# Reading a Nanobody Interface Through Its Substitutions

Target sequence: MNPIINRKQDILYKDLAVDLTAHRVSRAGHELLLTPREFALLAVLVTHCDTALSRSQLLEAAWGYAFIGESRTVDVHINRLRRKLGLQNDIQTVYKVGYRLNSAN

Starting nanobody: QLQLVESGGGLVQPGGSLRLSCEASGFAVSESISYWYRQAPGKQRELVAFIMSSGSTGYADSVKGRFTISRDNAKNTVYLQMNSLRPEDTAIYYCVTLRTIGGSFNAYWGKGTPVTVSS

Predicted starting complex, target first:
């Protein structure tokens, strides 16, 4: 009997557990509350860990393929993620490129 | 029914090449972000490469210059060309697709295809 492959997969980033299926993020078993857009952006960052993404790439990935919007919206949401998740030292602004979530300090 | 089916894995000697394929059904790879992740025994999953709906690509530092991700929209298939393979490339390779539709984020994972690089 072959298992179904579309099963849920958690992404672990340091002490955060990111459940891409349930749209939940938790630390030490406690859920951290994010809006749907904040979660989508976090999901994009953790799935591209150690890779810098431009604001337009982040906008496309987290807001949708056909979304037309301001890149400044990405900046606002990055700052919210840094604050809500304590990721000020983890989400790096990469000058003239965009943002990167770093796997190492 | 959304599915990702990987193929092309196998046993290869160091310095060799393999081409992995990921055929998608139930959605268009041209309208999603596709990834290759890998997981070695006892280690966490790590990103290998991605391709955006726009065609823009990116790679982990450990594979830059050796691996190439590509996409064939007509076949609804994503590829990973792996050249100059090393023993540390040994892992199960997973095709992953992320789609955001109407603000709703969805992630789909393939079953994985094993790659063994050994002398």
């Amino acid at each position: 009997m072959n298992p179904i492959i579309n099963r849920k997969q958690d992404i672990l980033y340091k002490d955060l557990a990111v459940d891409l299926t349930a749209h939940r993020v938790s630390r030490a078993g406690h859920e951290l509350l994010l809006t749907p857009r904040e979660f989508a952006l976090l999901a994009v960052l953790v799935t591209h860990c150690d890779t810098a993404l431009s604001r337009s790439q982040l906008l496309e990935a987290a807001w949708g393929y056909a979304f037309i919007g301001e890149s400044r919206t990405v900046d606002v949401h990055i700052n919210r993620l840094r604050r809500k998740l304590g990721l000020q030292n983890d989400i790096q602004t990469v000058y003239k490129v965009g943002y990167r979530l770093n796997s190492a300090n | 029914q959304l599915q990702l089916v990987e193929s092309g894995g196998g046993l290869v000697q160091p310095g060799g090449s393999l081409r992995l394929s990921c055929e998608a059904s139930g959605f268009a790879v041209s309208e999603s972000i596709s990834y290759w992740y890998r997981q070695a025994p006892g280690k966490q999953r790590e990103l290998v490469a991605f391709i955006m709906s726009s065609g823009s690509t990116g790679y982990a530092d450990s594979v830059k210059g050796r691996f190439t991700i590509s996409r064939d929209n007509a076949k609804n298939t994503v590829y990973l060309q792996m050249n100059s393979l090393r023993p540390e490339d040994t892992a199960i390779y997973y095709c992953v697709t992320l789609r955001t539709i109407g603000g709703s984020f969805n992630a789909y994972w393939g079953k994985g295809t094993p790659v063994t690089v050994s002398s």

Our target is the C-terminal part of a transcriptional regulatory protein from Eubacteriales. The site includes its helical residues Ala40, Ala43, Thr47, Gln57, Glu60 and Ala61, strand residues Gln9, Ile11 and His23, and loop residues Leu20, His48, Thr51 and Tyr65. The nanobody meets it with all three CDR loops and some framework.

Every structure and binding outcome here comes from computation, with nothing measured at the bench. Numbering is sequential along each chain and follows no antibody scheme. Each variant is made from, and compared with, the current lead, initially the starting nanobody.

## 1. Met52 to Leu

Does the Met52 to Leu variant bind more tightly than the current lead?

Prediction: No, less tightly.

In CDR2, Met52 rests against the target's Gln57. Leucine is also hydrophobic, but branched and shorter. The variant cannot be placed reliably on the target, so its contacts offer no explanation. Methionine stays.

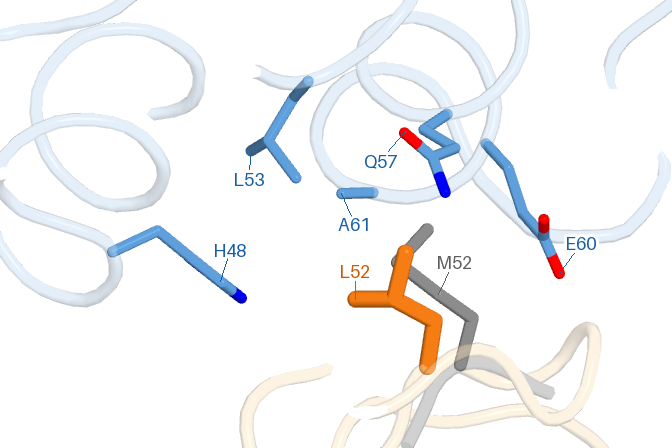
Met52 to Leu, with the old side chain gray, the new one orange, and target residues including Gln57 and Ala61 blue. The close-ups each come from a single predicted structure, whose polar contacts are dashed; the description keeps to bonds found in a majority of the models.

## 2. Met52 to Gln

In which direction does Met52 to Gln push binding?

Prediction: Downward.

Glutamine offers the target's Gln57 a similar length with a polar tip, yet no dependable complex emerges. Perhaps the amide is costly to shield from water here. The lead is unchanged.

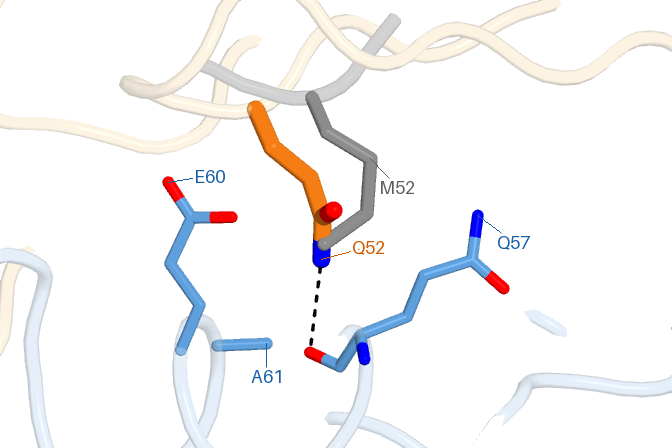
Met52 to Gln beside target Gln57, Glu60 and Ala61.

## 3. Phe105 to Ser

Can you tell me whether binding gets worse or better with Phe105 to Ser?

Prediction: Far worse, most likely.

Phe105 in CDR3 lies against target Phe39, Ala40 and Ala43 and makes a backbone hydrogen bond with target His23. With serine, the binding arrangement becomes uncertain, probably because so small a side chain leaves that nonpolar patch uncovered. We keep phenylalanine.

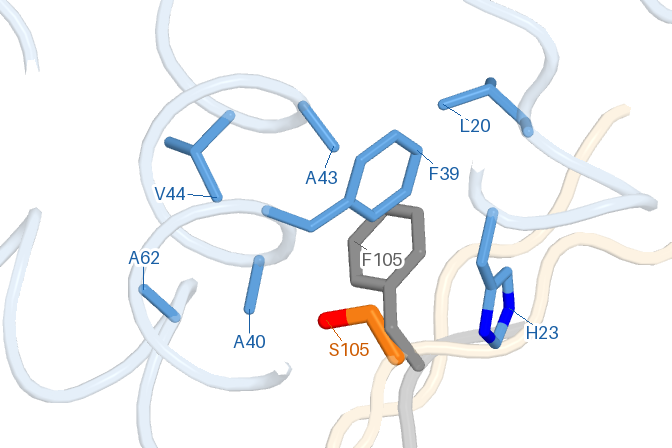
Phe105 to Ser among target His23, Phe39, Ala40 and Ala43.

## 4. Phe105 to Asn

If we change Phe105 to Asn, do we lose affinity?

Prediction: Yes, affinity falls sharply.

Asparagine is larger than serine, but again the nanobody finds no convincing fit. Both results suggest that this helical patch needs hydrophobic bulk, and Phe105 stays.

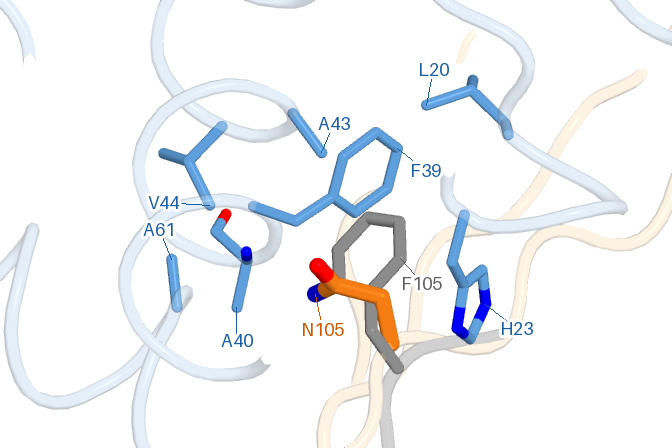
Phe105 to Asn among target Leu20, Phe39, Ala40 and Ala43.

## 5. Leu98 to Ile

Does Leu98 to Ile compromise recognition of the target?

Prediction: No, recognition is about the same.

Leu98 in CDR3 leans on target Thr47, which isoleucine only grazes. The binder's Tyr35, Ala107 and Trp109 lose packing against target Thr47, Leu20 and Ile11, respectively, while its Ser53 gains a backbone hydrogen bond with target Glu60. These changes may offset one another, and we retain leucine.

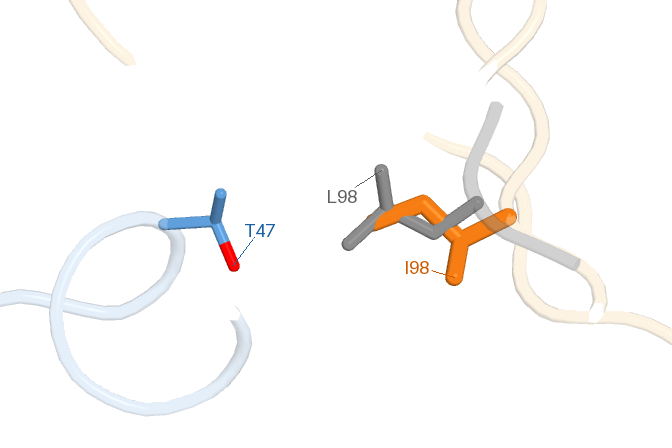
Leu98 to Ile beside target Thr47.

## 6. Ser54 to His

Does the Ser54 to His variant hold the target more tightly than the current lead does?

Prediction: No, much less tightly.

Ser54 in CDR2 only brushes target Glu60, yet histidine leaves the complex without a trustworthy structure. That faint contact does not explain the loss, though there may be too little room for a ring. Serine stays.

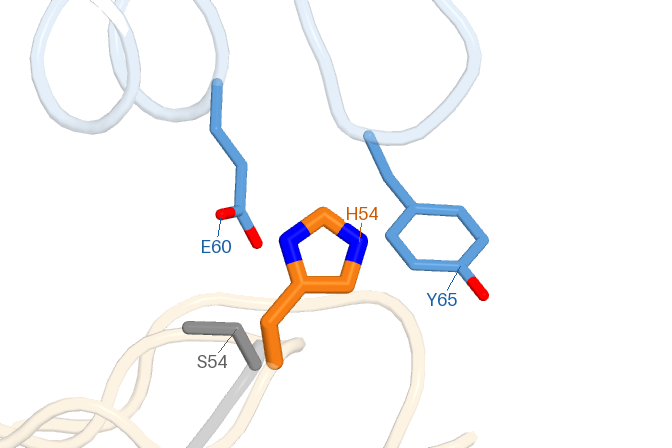
Ser54 to His near target Glu60 and Tyr65.

## 7. Thr100 to Ser

Which way does Thr100 to Ser move binding?

Prediction: Downward.

Thr100 in CDR3 hydrogen-bonds to the backbone of target Ala61 and touches target Ala62, Trp63 and Gly64. Serine keeps the hydroxyl, so the missing methyl may matter for packing or loop shape, although the variant's geometry is too uncertain to tell. We keep threonine.

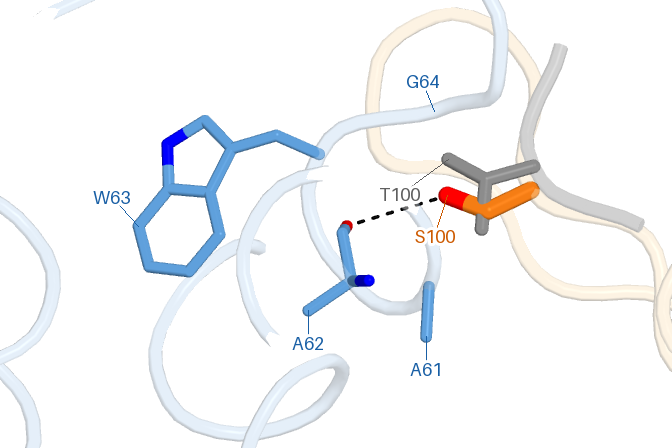
Thr100 to Ser beside target Ala61, Ala62, Trp63 and Gly64.

## 8. Phe50 to Ile

Would you expect worse or better binding with Phe50 to Ile?

Prediction: Much worse, most likely.

Phe50 in CDR2 presses against target His48 and Thr51. The isoleucine variant has no well-defined placement, which suggests that hydrophobicity alone cannot replace a broad, flat ring. The lead stands.

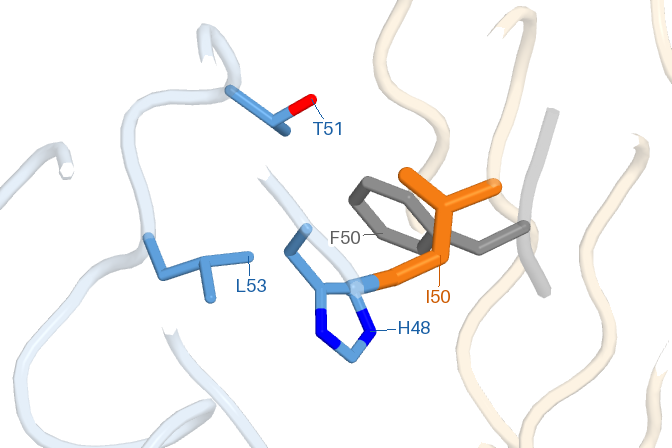
Phe50 to Ile near target His48, Thr51 and Leu53.

## 9. Ala107 to Leu

If we change Ala107 to Leu, do we lose affinity?

Prediction: No, we gain it.

Ala107 in CDR3 touches target Leu20. Leucine also reaches target Ile11, plausibly burying more nonpolar surface.

The whole nanobody shifts too, so the benefit may not be purely local. Its Leu47, Phe50 and Met52 gain packing against target Thr51, Gln57 and Ala61, respectively. Its Glu31 and Ser53 leave target Tyr65, and Thr100 loses its hydrogen bond to the target backbone. This variant becomes the current lead.

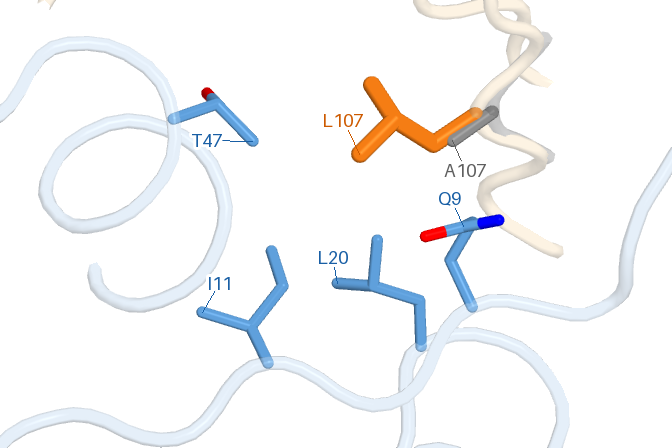
Ala107 to Leu near target Ile11 and Leu20, with the old binder overlaid on the new pose.

## 10. Phe50 to Tyr

Does Phe50 to Tyr compromise recognition?

Prediction: Yes, recognition suffers.

Phe50 now contacts target His48, Thr51, Leu53 and Gln57. Tyrosine keeps all but Gln57, while the nanobody moves and its Gly103 loses a backbone hydrogen bond with target His23. The added hydroxyl seems hard to accommodate, so phenylalanine stays.

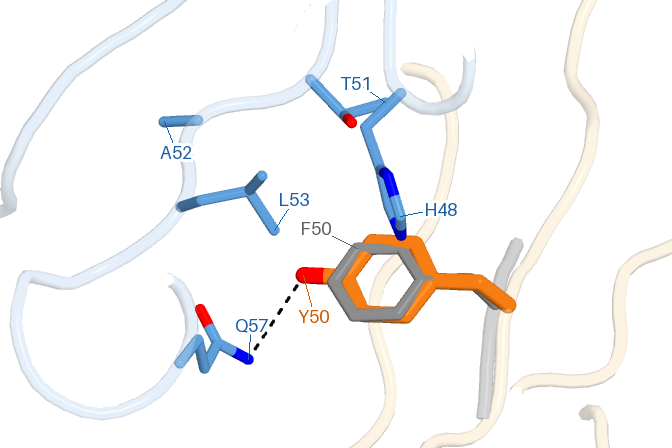
Phe50 to Tyr among target His48, Thr51, Leu53 and Gln57.

## 11. Ser56 to Arg

Does the Ser56 to Arg variant bind more tightly than the current lead?

Prediction: No, far less tightly.

The binder's Ser56, in CDR2, hydrogen-bonds to target Gln57. You might imagine arginine pairing with target Glu60, but no credible complex results. Its length probably disrupts a close polar contact. We keep serine.

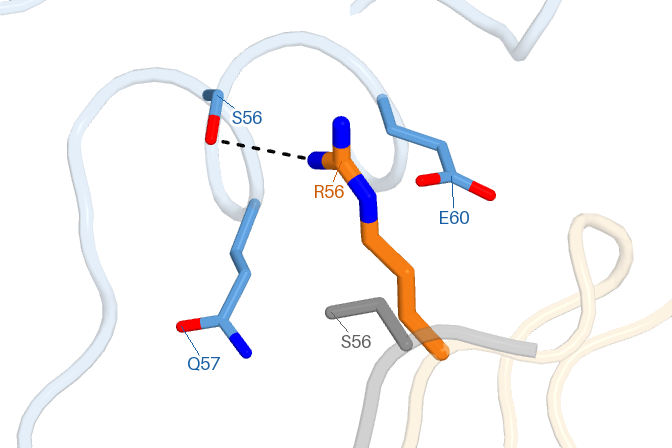
The binder's Ser56 to Arg beside the target's own Ser56, Gln57 and Glu60.

## 12. Ser53 to Asn and Leu107 to Ser

In which direction do Ser53 to Asn and Leu107 to Ser together push binding?

Prediction: Downward.

In the lead, Ser53 hydrogen-bonds to target Glu60, and Leu107 covers target Ile11 and Leu20. Where the variant sits is unclear. Lost hydrophobic cover is a plausible cause, but we cannot separate the substitutions, and neither is carried forward.

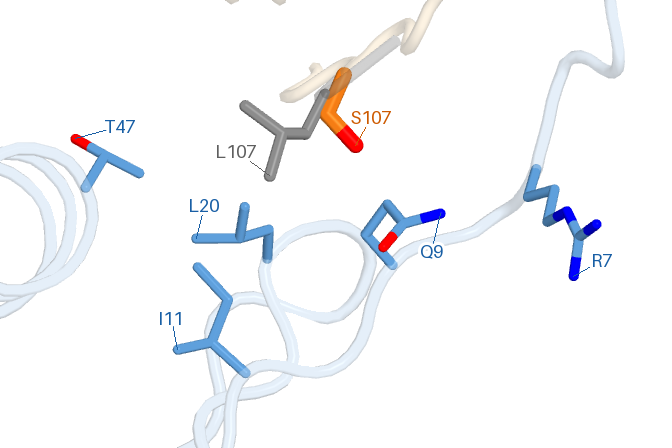
Leu107 to Ser near target Ile11 and Leu20, with the variant overlaid on the earlier design's pose.

## 13. Met52 to Leu

Can you tell me whether Met52 to Leu makes binding worse or better in the current lead?

Prediction: Better, most likely.

Met52 now touches target Gln57, Glu60 and Ala61. Leucine keeps Gln57 and Glu60, so added contact does not explain the gain.

The same substitution is unfavorable in variant 1, and the backgrounds differ only at binder position 107. Perhaps the shift accompanying Leu107 creates a space that suits a branched side chain. Leu52 joins the lead.

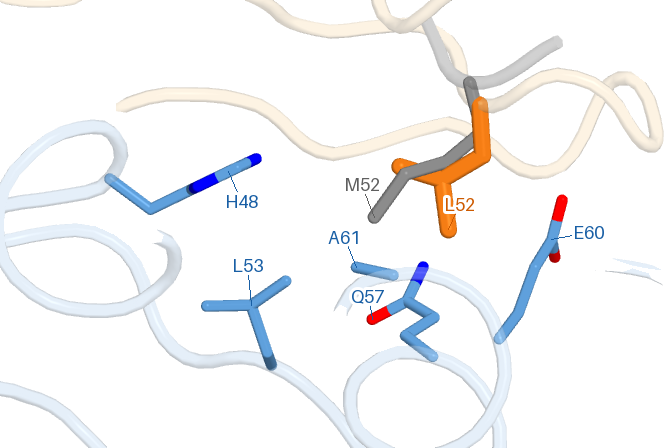
Met52 to Leu near target Gln57, Glu60 and Ala61.

## 14. Ser53 to Lys and Ser104 to Ala

If we change Ser53 to Lys and Ser104 to Ala, does affinity fall?

Prediction: No, it rises.

Lys53 preserves serine's backbone hydrogen bond with target Glu60. In CDR3, Ser104 skims target Thr21 and His23, while alanine skims only His23. Lysine's positive charge may complement Glu60, but no salt bridge appears, and neither substitution can take sole credit. Both enter the lead.

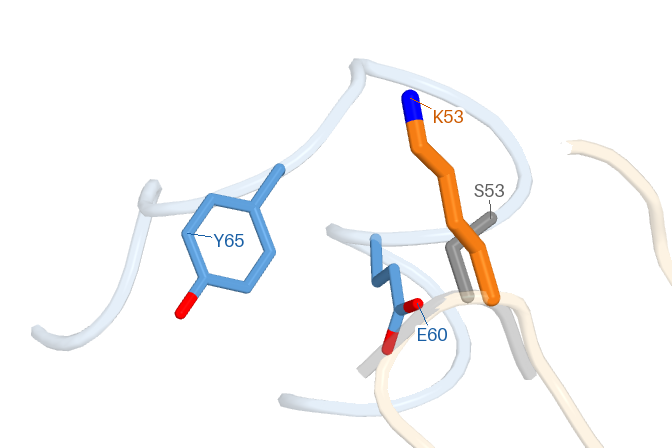
Ser53 to Lys near target Glu60 and Tyr65.

## 15. Tyr59 to Phe

Does Tyr59 to Phe impair recognition of the target?

Prediction: No, recognition is essentially unaffected.

Either ring at this CDR2 position makes only glancing contact with target Thr51, so the hydroxyl appears to contribute little. The lead keeps tyrosine.

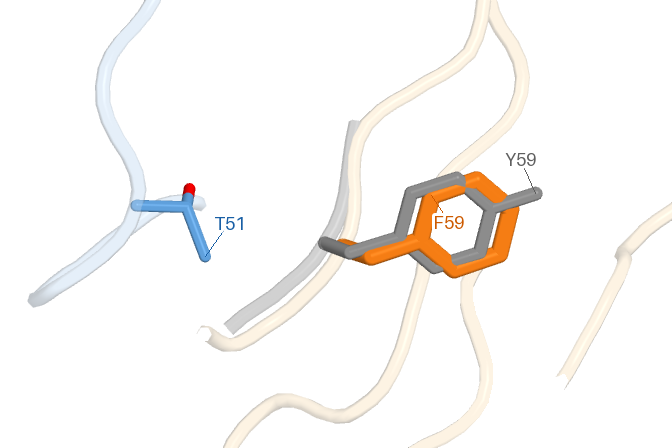
Tyr59 to Phe beside target Thr51.

## 16. Tyr35 to His

Does the Tyr35 to His variant bind more tightly than the current lead?

Prediction: Yes, more tightly.

Tyr35 in CDR1 hydrogen-bonds to target Thr47 and rests against both it and target His48. The smaller histidine directs its packing and hydrogen bonding to His48. The binder's Leu98 and Leu107 now settle against target Thr47, although Leu107 gives up a backbone hydrogen bond with target Gln9. A smaller ring may let its neighbors approach more closely. We keep His35.

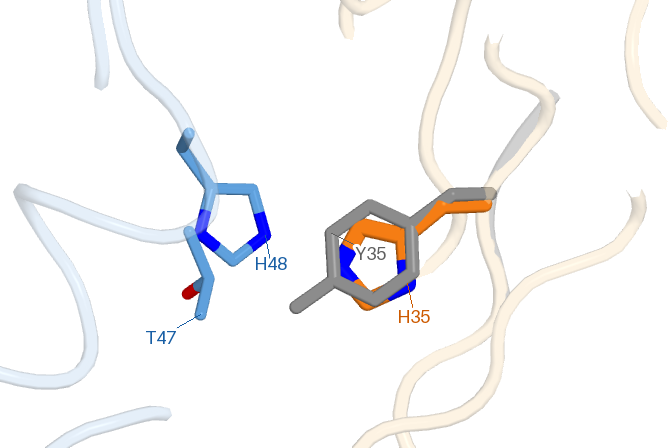
Tyr35 to His beside target Thr47 and His48.

## What does this target want from a binder?

The best design overall: QLQLVESGGGLVQPGGSLRLSCEASGFAVSESISHWYRQAPGKQRELVAFILKSGSTGYADSVKGRFTISRDNAKNTVYLQMNSLRPEDTAIYYCVTLRTIGGAFNLYWGKGTPVTVSS

It carries Tyr35 to His, Met52 to Leu, Ser53 to Lys, Ser104 to Ala and Ala107 to Leu. Its interface is modelled with confidence, and its predicted binding is far better than the starting nanobody's.

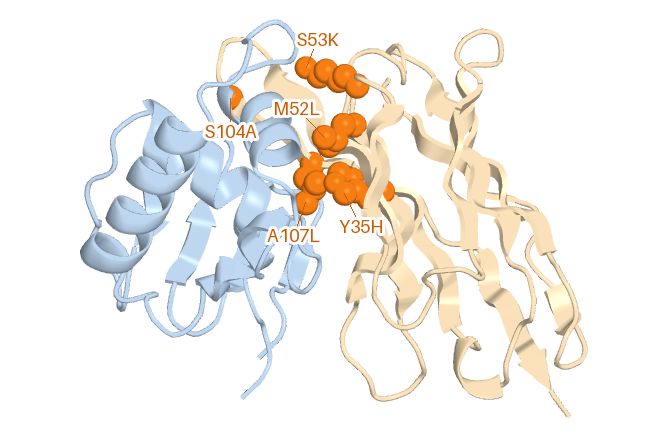
The final complex, with the target pale blue, the binder pale orange, and side chains that differ from the start as orange spheres.

The predictions favor hydrophobic anchors on the binder. Phe50 covers target His48, Thr51, Leu53 and Gln57, while Phe105 covers target Leu20, Ala40 and Ala43. Leu98 and Leu107 meet target Thr47, with Leu107 also reaching target Leu20. Leucine at binder position 52 is favored only in the background containing Leu107.

Around these anchors, they favor compact polar side chains: His35 for target His48, Ser54 for target Glu60, and Ser56 for target Gln57. Lys53 and Ala104 are supported only as a pair, and Thr100 is preferred to serine, at least in the starting arrangement.

On the binder, the predictions argue against small polar residues at 105, isoleucine or tyrosine at 50, glutamine at 52, and bulky replacements for the serines at 54 and 56.